Side-chain replacements in a minibinder against ATP synthase subunit epsilon

The target is F0F1 ATP synthase subunit epsilon from Candidatus Dependentiae.

Target sequence: MKFTLISPTGSQVLEINWLEVETATGNFVIQPGHAPLIAPLAPNKEIQLSLEDGSTTIMTLAGGILEVNRDDITLLAYS

Starting binder sequence: QQQLADEFVLEFIELFKKAFSASTPDERFLLAEAARAILEELKRESSEAEDRLENFLEYLEENGFVFPWEQ

Backbone model:
């Protein structure tokens, strides 16, 4: 699953197995083939990514907007 | 010369409009509050943020949203 992080300072692309994110209305675990979703991140929350090698990365973001289109994830974020 | 902030602002507004149109009233308030905060913060780094803040507020009103402190 392709994860693209876009910020005011640049962008980063990762291949991930899943994403756990807290949004304004709920906590979601995004896996390949997830139905389309667009939601704001809850402010100052961590997101958790499962990388290709099975390791887990945590990022803390001040906020953003998440867009999921099946196997493509775009997060417009600021910190 | 940091054009990345301007590009972020333009992409952010576009995605915000998609999110806002697909959201429940509670989600819309959180989206609008976050977007305003981002645009205000980015005014120092992006002329697009400053130029587009008024249009952003007009977009909200056109879609039936008014911040509680303006009612």
């Amino acid at each position: 699953m392709k994860f693209t992080l876009i910020s005011p300072t640049g962008s980063q692309v990762l291949e991930i197995n899943w994403l756990e994110v807290e949004t304004a209305t709920g906590n979601f675990v995004i896996q390949p083939g997830h139905a389309p979703l667009i939601a704001p991140l809850a402010p100052n929350k961590e997101i958790q990514l499962s990388l290709e090698d099975g390791s887990t990365t945590i990022m803390t973001l001040a906020g953003g907007i998440l867009e999921v289109n099946r196997d493509d994830i775009t997060l417009l974020a600021y910190s | 010369q940091q054009q990345l902030a301007d590009e972020f602002v333009l992409e952010f507004i576009e995605l915000f409009k998609k999110a806002f149109s697909a959201s429940t009233p509670d989600e819309r308030f959180l989206l609008a509050e976050a977007a305003r905060a981002i645009l205000e913060e980015l005014k120092r780094e992006s002329s697009e943020a400053e130029d587009r803040l008024e249009n952003f507020l007009e977009y909200l009103e056109e879609n039936g949203f008014v911040f509680p402190w303006e009612q």

All structures and binding changes here are computed predictions, not measurements.

The first variant is L30I/L31K/L42M, in the binder's second helix. In the starting design, our initial baseline, L30 touches target A24, L31 touches target P40 and I65, and L42 touches target P8. The short version: much worse predicted binding. No reliable bound arrangement emerges. A charged lysine on a nonpolar patch is a plausible cause, but the three replacements cannot be separated here.

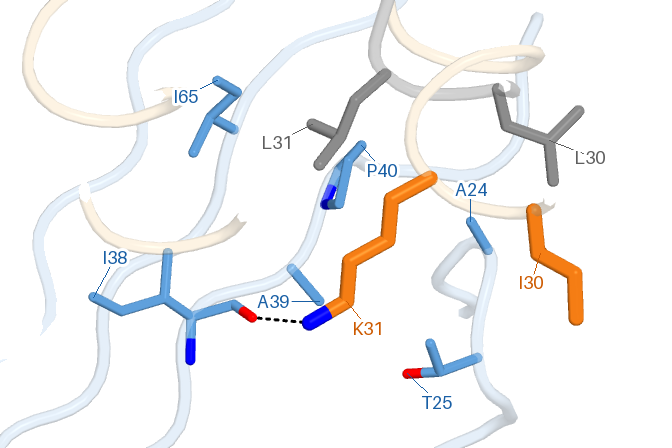
L31K and L30I near target A24, P40 and I65, with old side chains in gray, new ones in orange and target residues in blue. Each close-up shows one of several predicted models, with close polar atoms joined by dashes; the text goes by what most predictions agree on, which may be fewer bonds.

Next comes L30I/A34T. Binder L30 rests on target A24, while A34 only grazes target Y78. This variant is predicted to be a stronger binder than the baseline, and takes its place. I30 reaches target P40 as well as A24, and T34 lightly touches target G64 and Y78. These side chains branch close to the backbone and may fit the surface more snugly, though neither earns the credit alone.

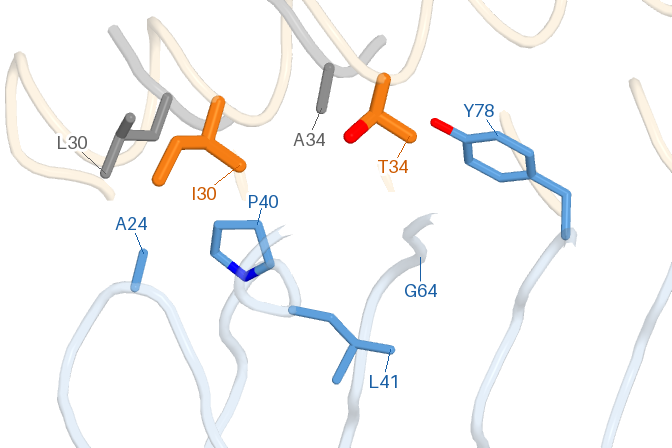
L30I and A34T with target A24, P40, G64 and Y78.

A37G removes a second-helix methyl group that lies against target Y78. The variant is modelled to bind the target better, and becomes the baseline. G37 hardly meets the tyrosine, but binder T34 now settles against target G64. Glycine usually destabilizes a helix, so the benefit may come from letting this one sit closer.

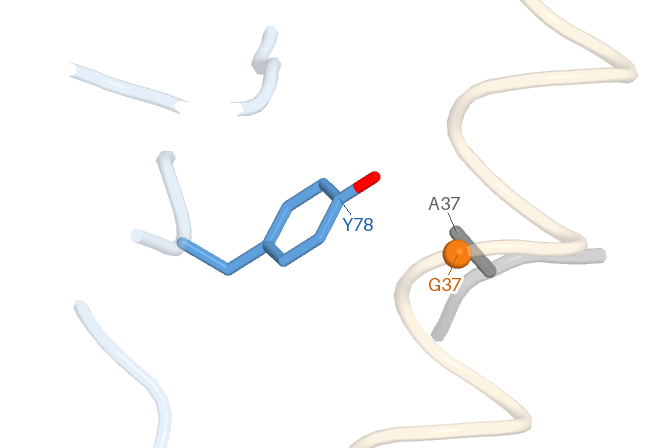
A37G beside target Y78.

L15T changes a first-helix leucine that touches target I38, I65 and E67. Under this replacement, predicted affinity goes down, so leucine stays. T15 contacts target I65 and L76. Elsewhere, binder T34 loses target G64, although E11 and L42 pick up target L76 and P8, respectively. The shorter, more polar threonine probably covers these largely nonpolar strands less well.

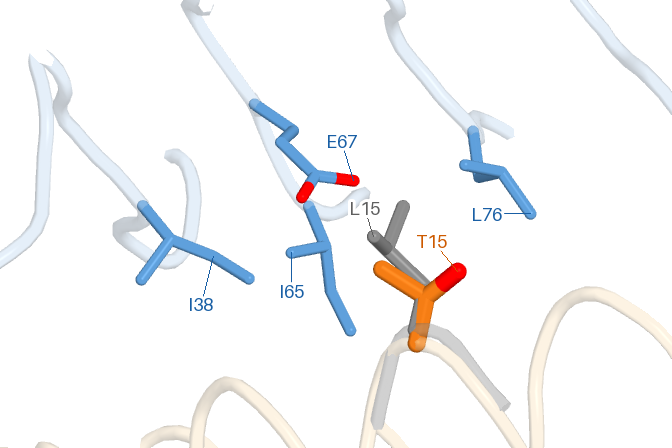
L15T among target I38, I65, E67 and L76.

F12L/K18L/E27D involves two binder helices. F12 lies on target I65 and L76, K18 touches target I38 and forms a salt bridge with target E67, and E27 meets target T25 and P40. When these replacements enter the baseline, modelled binding declines sharply, and none is kept. The complex cannot be placed with confidence. Losing an aromatic ring, a charge pair and some of the acid's reach could each contribute.

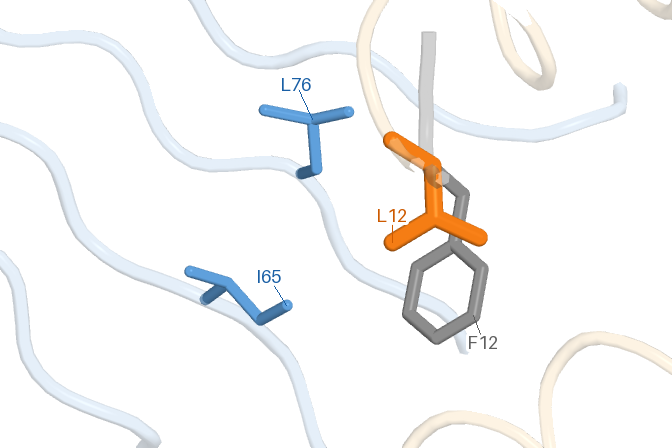
F12L with target I65 and L76.

Q2E/E14K/Y59E alters two positions in the binder's first helix and one in its third, none in steady contact with the target. Binding is expected to increase relative to the baseline, and all three are carried forward. The new residues make no lasting contacts either, so the interface does not explain the gain. Altered surface charge or helix stability might.

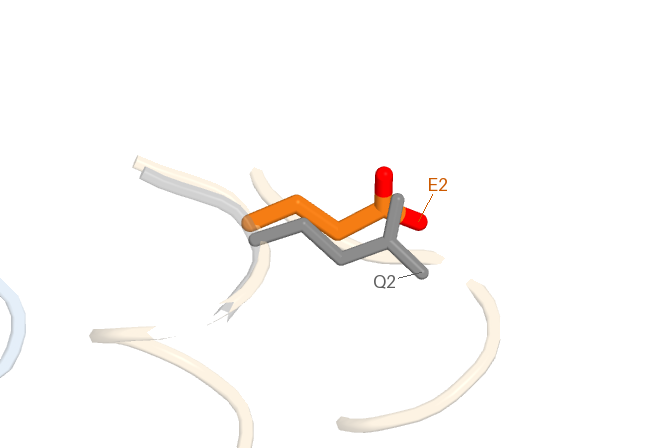
Q2E, with no target residue close enough to draw.

L4I rearranges the branching of a first-helix side chain that touches target T9. In short, predicted binding is about the same, and the baseline keeps leucine. I4 still meets target T9, while binder F8 loses target A77 and binder E27 trades its hydrogen bond to target T25 for simple packing. Either nonpolar shape seems adequate at position 4.

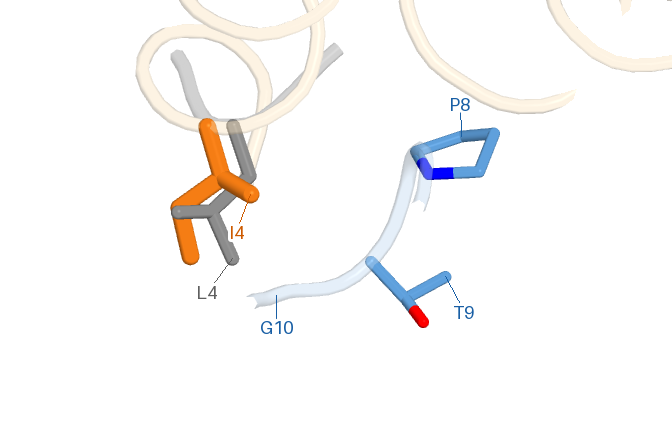
L4I near target P8, T9 and G10.

L15T now returns on the updated baseline, where the leucine contacts target I65, E67 and L76. This variant is predicted to be a far weaker binder, and is dropped. It has no dependable bound structure. The result again suggests a need for nonpolar bulk here, although the contacts do not explain why the penalty is larger this time.

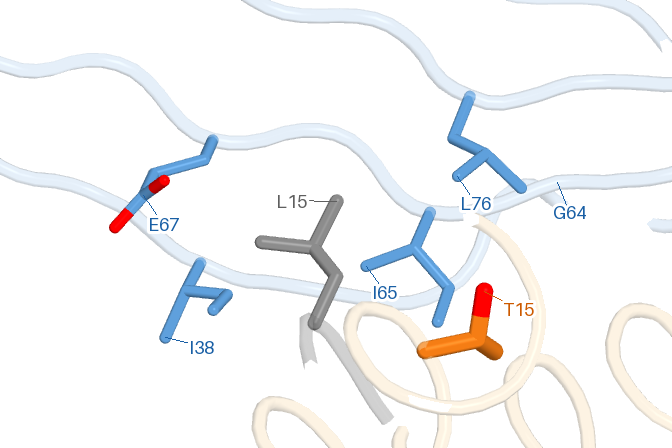
L15T laid onto the earlier design's pose, with target I38, I65, E67 and L76.

In Q1N/F12V/I38E, binder Q1 has no regular partner, F12 covers target I65 and L76, and the binder's I38 leans on target Y78. The variant is expected to bind much worse, and is set aside. Its placement on the target is uncertain. Shrinking one hydrophobic contact and putting a charge into another both look costly, but their shares are unknown.

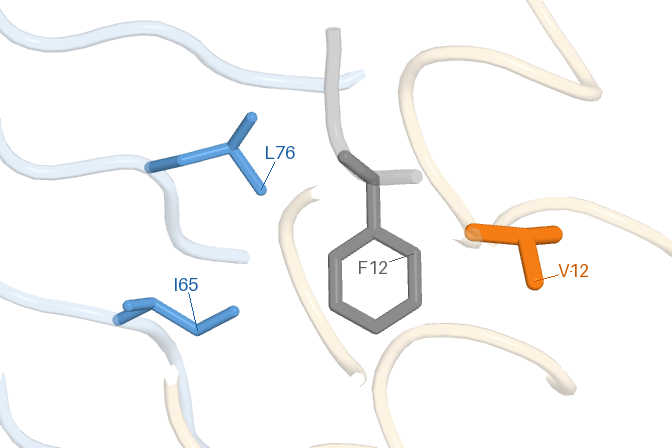
F12V laid onto the earlier design's pose, with target I65 and L76.

A5L/F8V enlarges one first-helix residue and shrinks another. A5 just brushes target P8, whereas F8 spans target I6, S7, P8, L76 and A77. Under this pair, computed affinity goes down steeply, and the baseline stands. L5 presses on target P8, but V8 falls short of target L76 and A77. Binder E27 also loses its hydrogen bond, and binder E11 comes near the like-charged target E67. Extra bulk nearby apparently cannot stand in for the ring, though either replacement could be responsible.

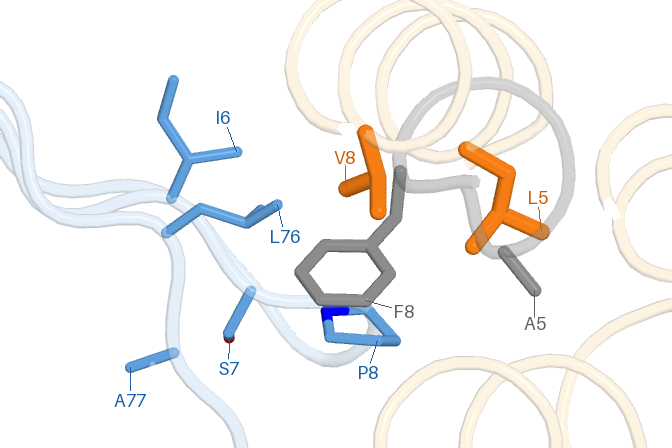
F8V and A5L with target I6, S7, P8, L76 and A77.

A22N replaces a first-helix alanine that skims target I38. When it is introduced, predicted binding declines, so alanine remains. N22 holds no consistent contact with the target. So small a contact change explains little, but asparagine is more polar and less suited to a helix, and either property could matter.

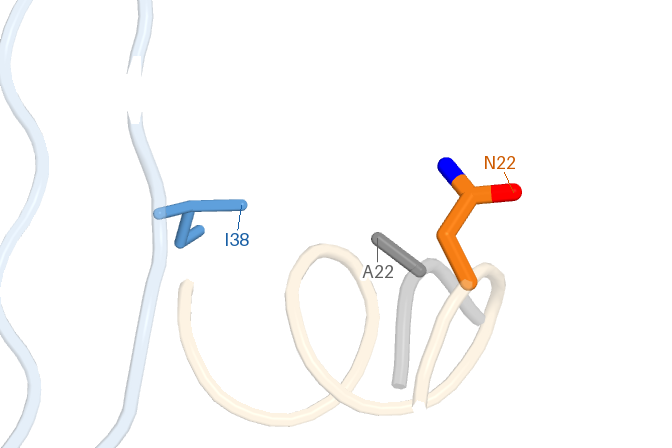
A22N beside target I38.

E27D, now alone, shortens the second-helix glutamate that hydrogen-bonds to T25 in a target loop. Binding is expected to decrease relative to the baseline, which keeps glutamate. D27 only grazes target A24, T25 and P40, and the hydrogen bond is gone. Since the charge is the same, reach is the likely issue.

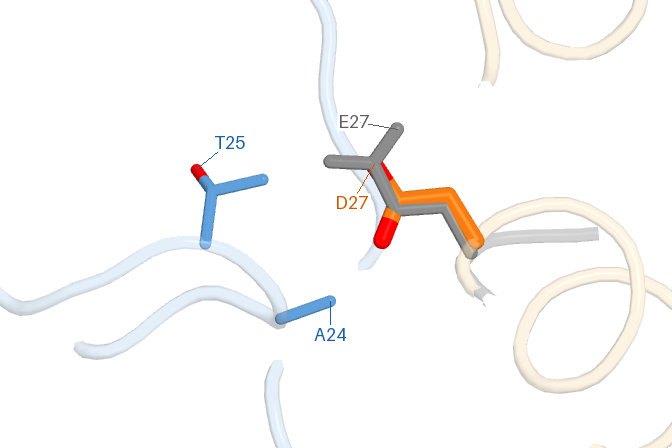
E27D with target A24 and T25.

F8Y/L15M/K18M runs along the binder's first helix. F8 contacts target I6, S7, P8, L76 and A77, L15 contacts target I65, E67 and L76, and K18 touches target I38 while pairing with target E67. The short version: worse predicted binding, so none is retained. Y8 exchanges packing on target A77 for a hydrogen bond to its backbone, M15 swaps target E67 for T74, and M18 keeps target I38 without the salt bridge. The new hydrogen bond seems not to repay the combined costs, which may include that lost charge pair.

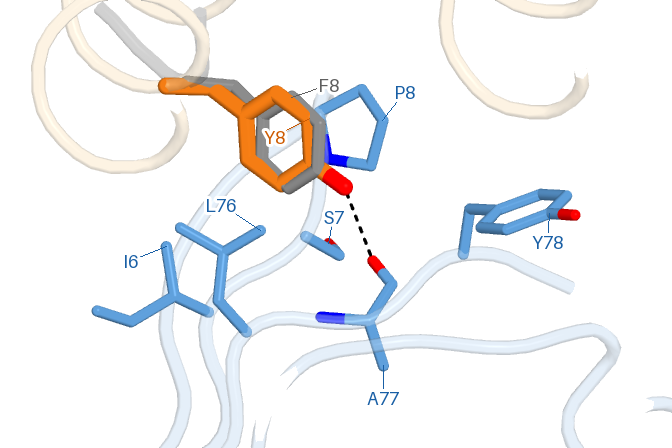
F8Y with target I6, S7, P8, L76, A77 and Y78.

F12L by itself removes the binder ring lying across target I65 and L76. This variant is modelled as a much weaker binder than the baseline, and is discarded. L12 retains only target L76, and binder F16 takes up contact with target I65. Binder F8 loses target A77, and binder E27 its hydrogen bond. Being hydrophobic appears insufficient here: the ring's breadth probably matters, consistent with the earlier variants carrying leucine or valine.

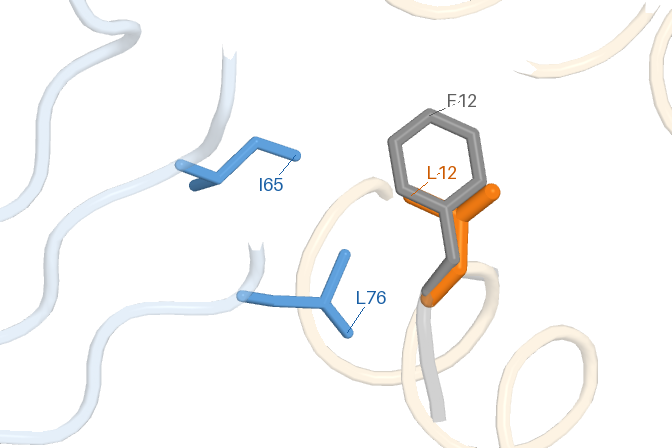
F12L beside target I65 and L76.

L42V trims a second-helix leucine that touches target P8 in the starting design but has no stable contact in the current baseline. The variant is predicted to bind the target better, and becomes the new baseline. V42 also lacks a steady target partner, so contacts leave the gain unexplained. An effect on how the binder's own helices fit together is possible.

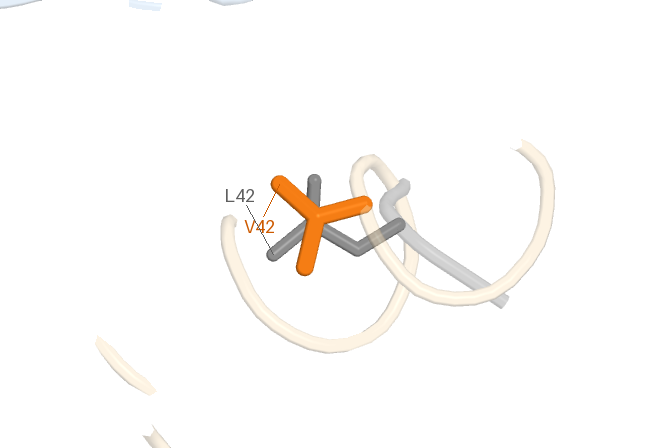
L42V, with no target residue near enough to show.

F16P replaces a first-helix phenylalanine that makes only glancing contact with target I65. Under this replacement, predicted affinity falls sharply, and phenylalanine stays. P16 touches target I38 and some contacts appear elsewhere, but target E67 loses both binder L15 and its salt bridge with K18, while binder F8 loses target A77. Proline cannot donate a backbone hydrogen bond and probably distorts the helix carrying these binder residues.

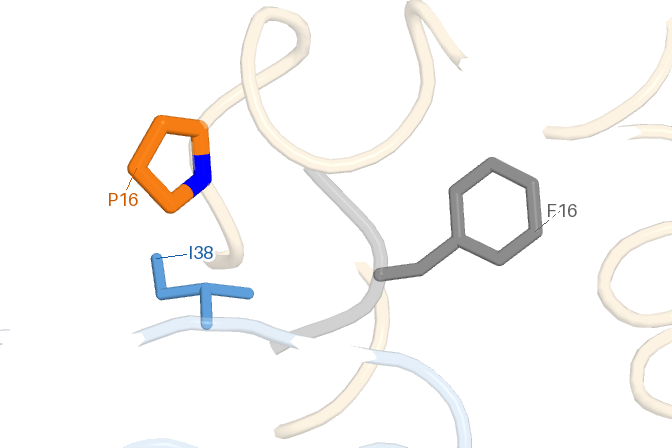
F16P near target I38, with the old binder laid onto the new pose.

I38L changes the branching of the binder isoleucine that rests on target Y78. When it enters the baseline, computed binding declines greatly, so it is not kept. L38 has no persistent target contact, and the binder sits differently on the target. The two side chains are equal in size, which suggests that shape matters at this position.

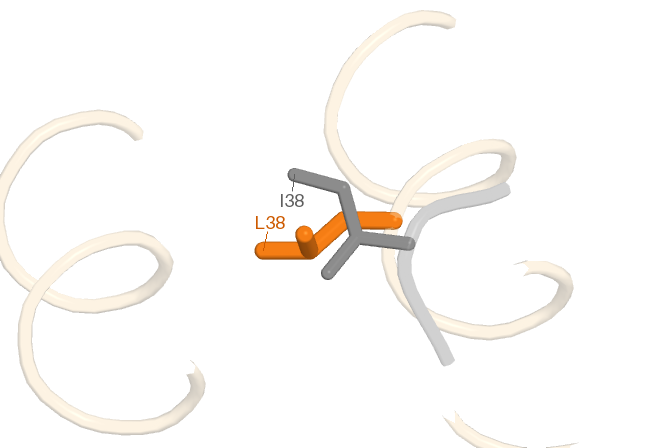
I38L, with the old binder laid onto the new pose and no target residue close enough to draw.

A19Q/E41L alters binder A19, which sits against target I38, and E41, which brushes target Y78. Binding is expected to decrease greatly, leaving the baseline unchanged. Q19 touches target I38 and hydrogen-bonds to its backbone, and L41 meets target P8 and Y78. However, binder F12 loses target L76 and binder L31 loses target I65. The added contacts may come at the expense of central packing, though neither replacement is tested alone.

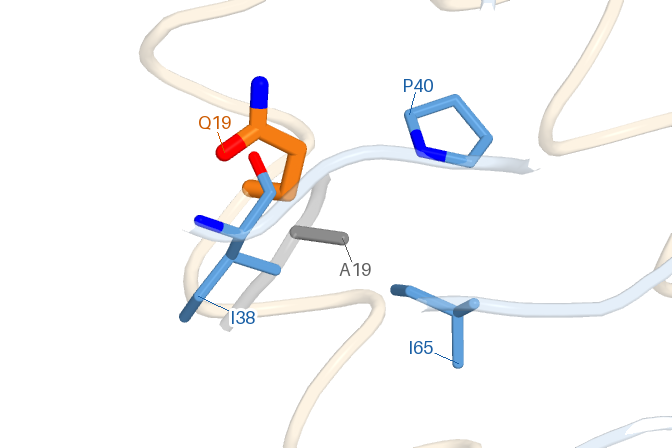
A19Q with target I38, P40 and I65.

The best design overall carries Q2E/E14K/L30I/A34T/A37G/L42V/Y59E. It is predicted to bind far better than the starting design, with a confidently modelled interface.

Final binder sequence: QEQLADEFVLEFIKLFKKAFSASTPDERFILAETARGILEEVKRESSEAEDRLENFLEELEENGFVFPWEQ

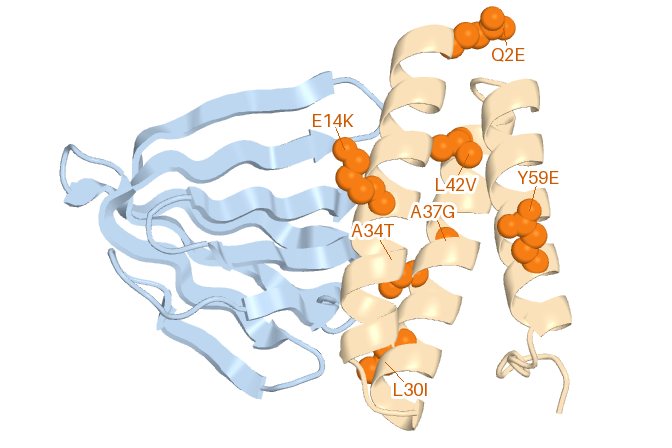
The whole final complex, with the target in pale blue, the binder in pale orange and side chains that differ from the start as orange spheres.

The predictions favor a binder that covers the target's nonpolar strands with two closely fitted helices. On the first, they favor phenylalanine at 12 and leucine at 15, over target I65 and L76. Phenylalanine at 8, a small alanine at 19 and a lysine at 18 paired with target E67 also appear useful, although that evidence comes from combined replacements. Position 4 accepts leucine or isoleucine.

On the second helix, the predictions favor a glutamate at 27 long enough to reach target T25, glycine at 37, and isoleucine at 38 against target Y78. Binder I30 and T34 are supported as a pair, and position 31 probably needs to stay nonpolar over target P40 and I65. The predictions argue against shrinking the central hydrophobic side chains, placing proline at 16 or asparagine at 22, and adding hydrogen bonds at the cost of existing packing or the salt bridge.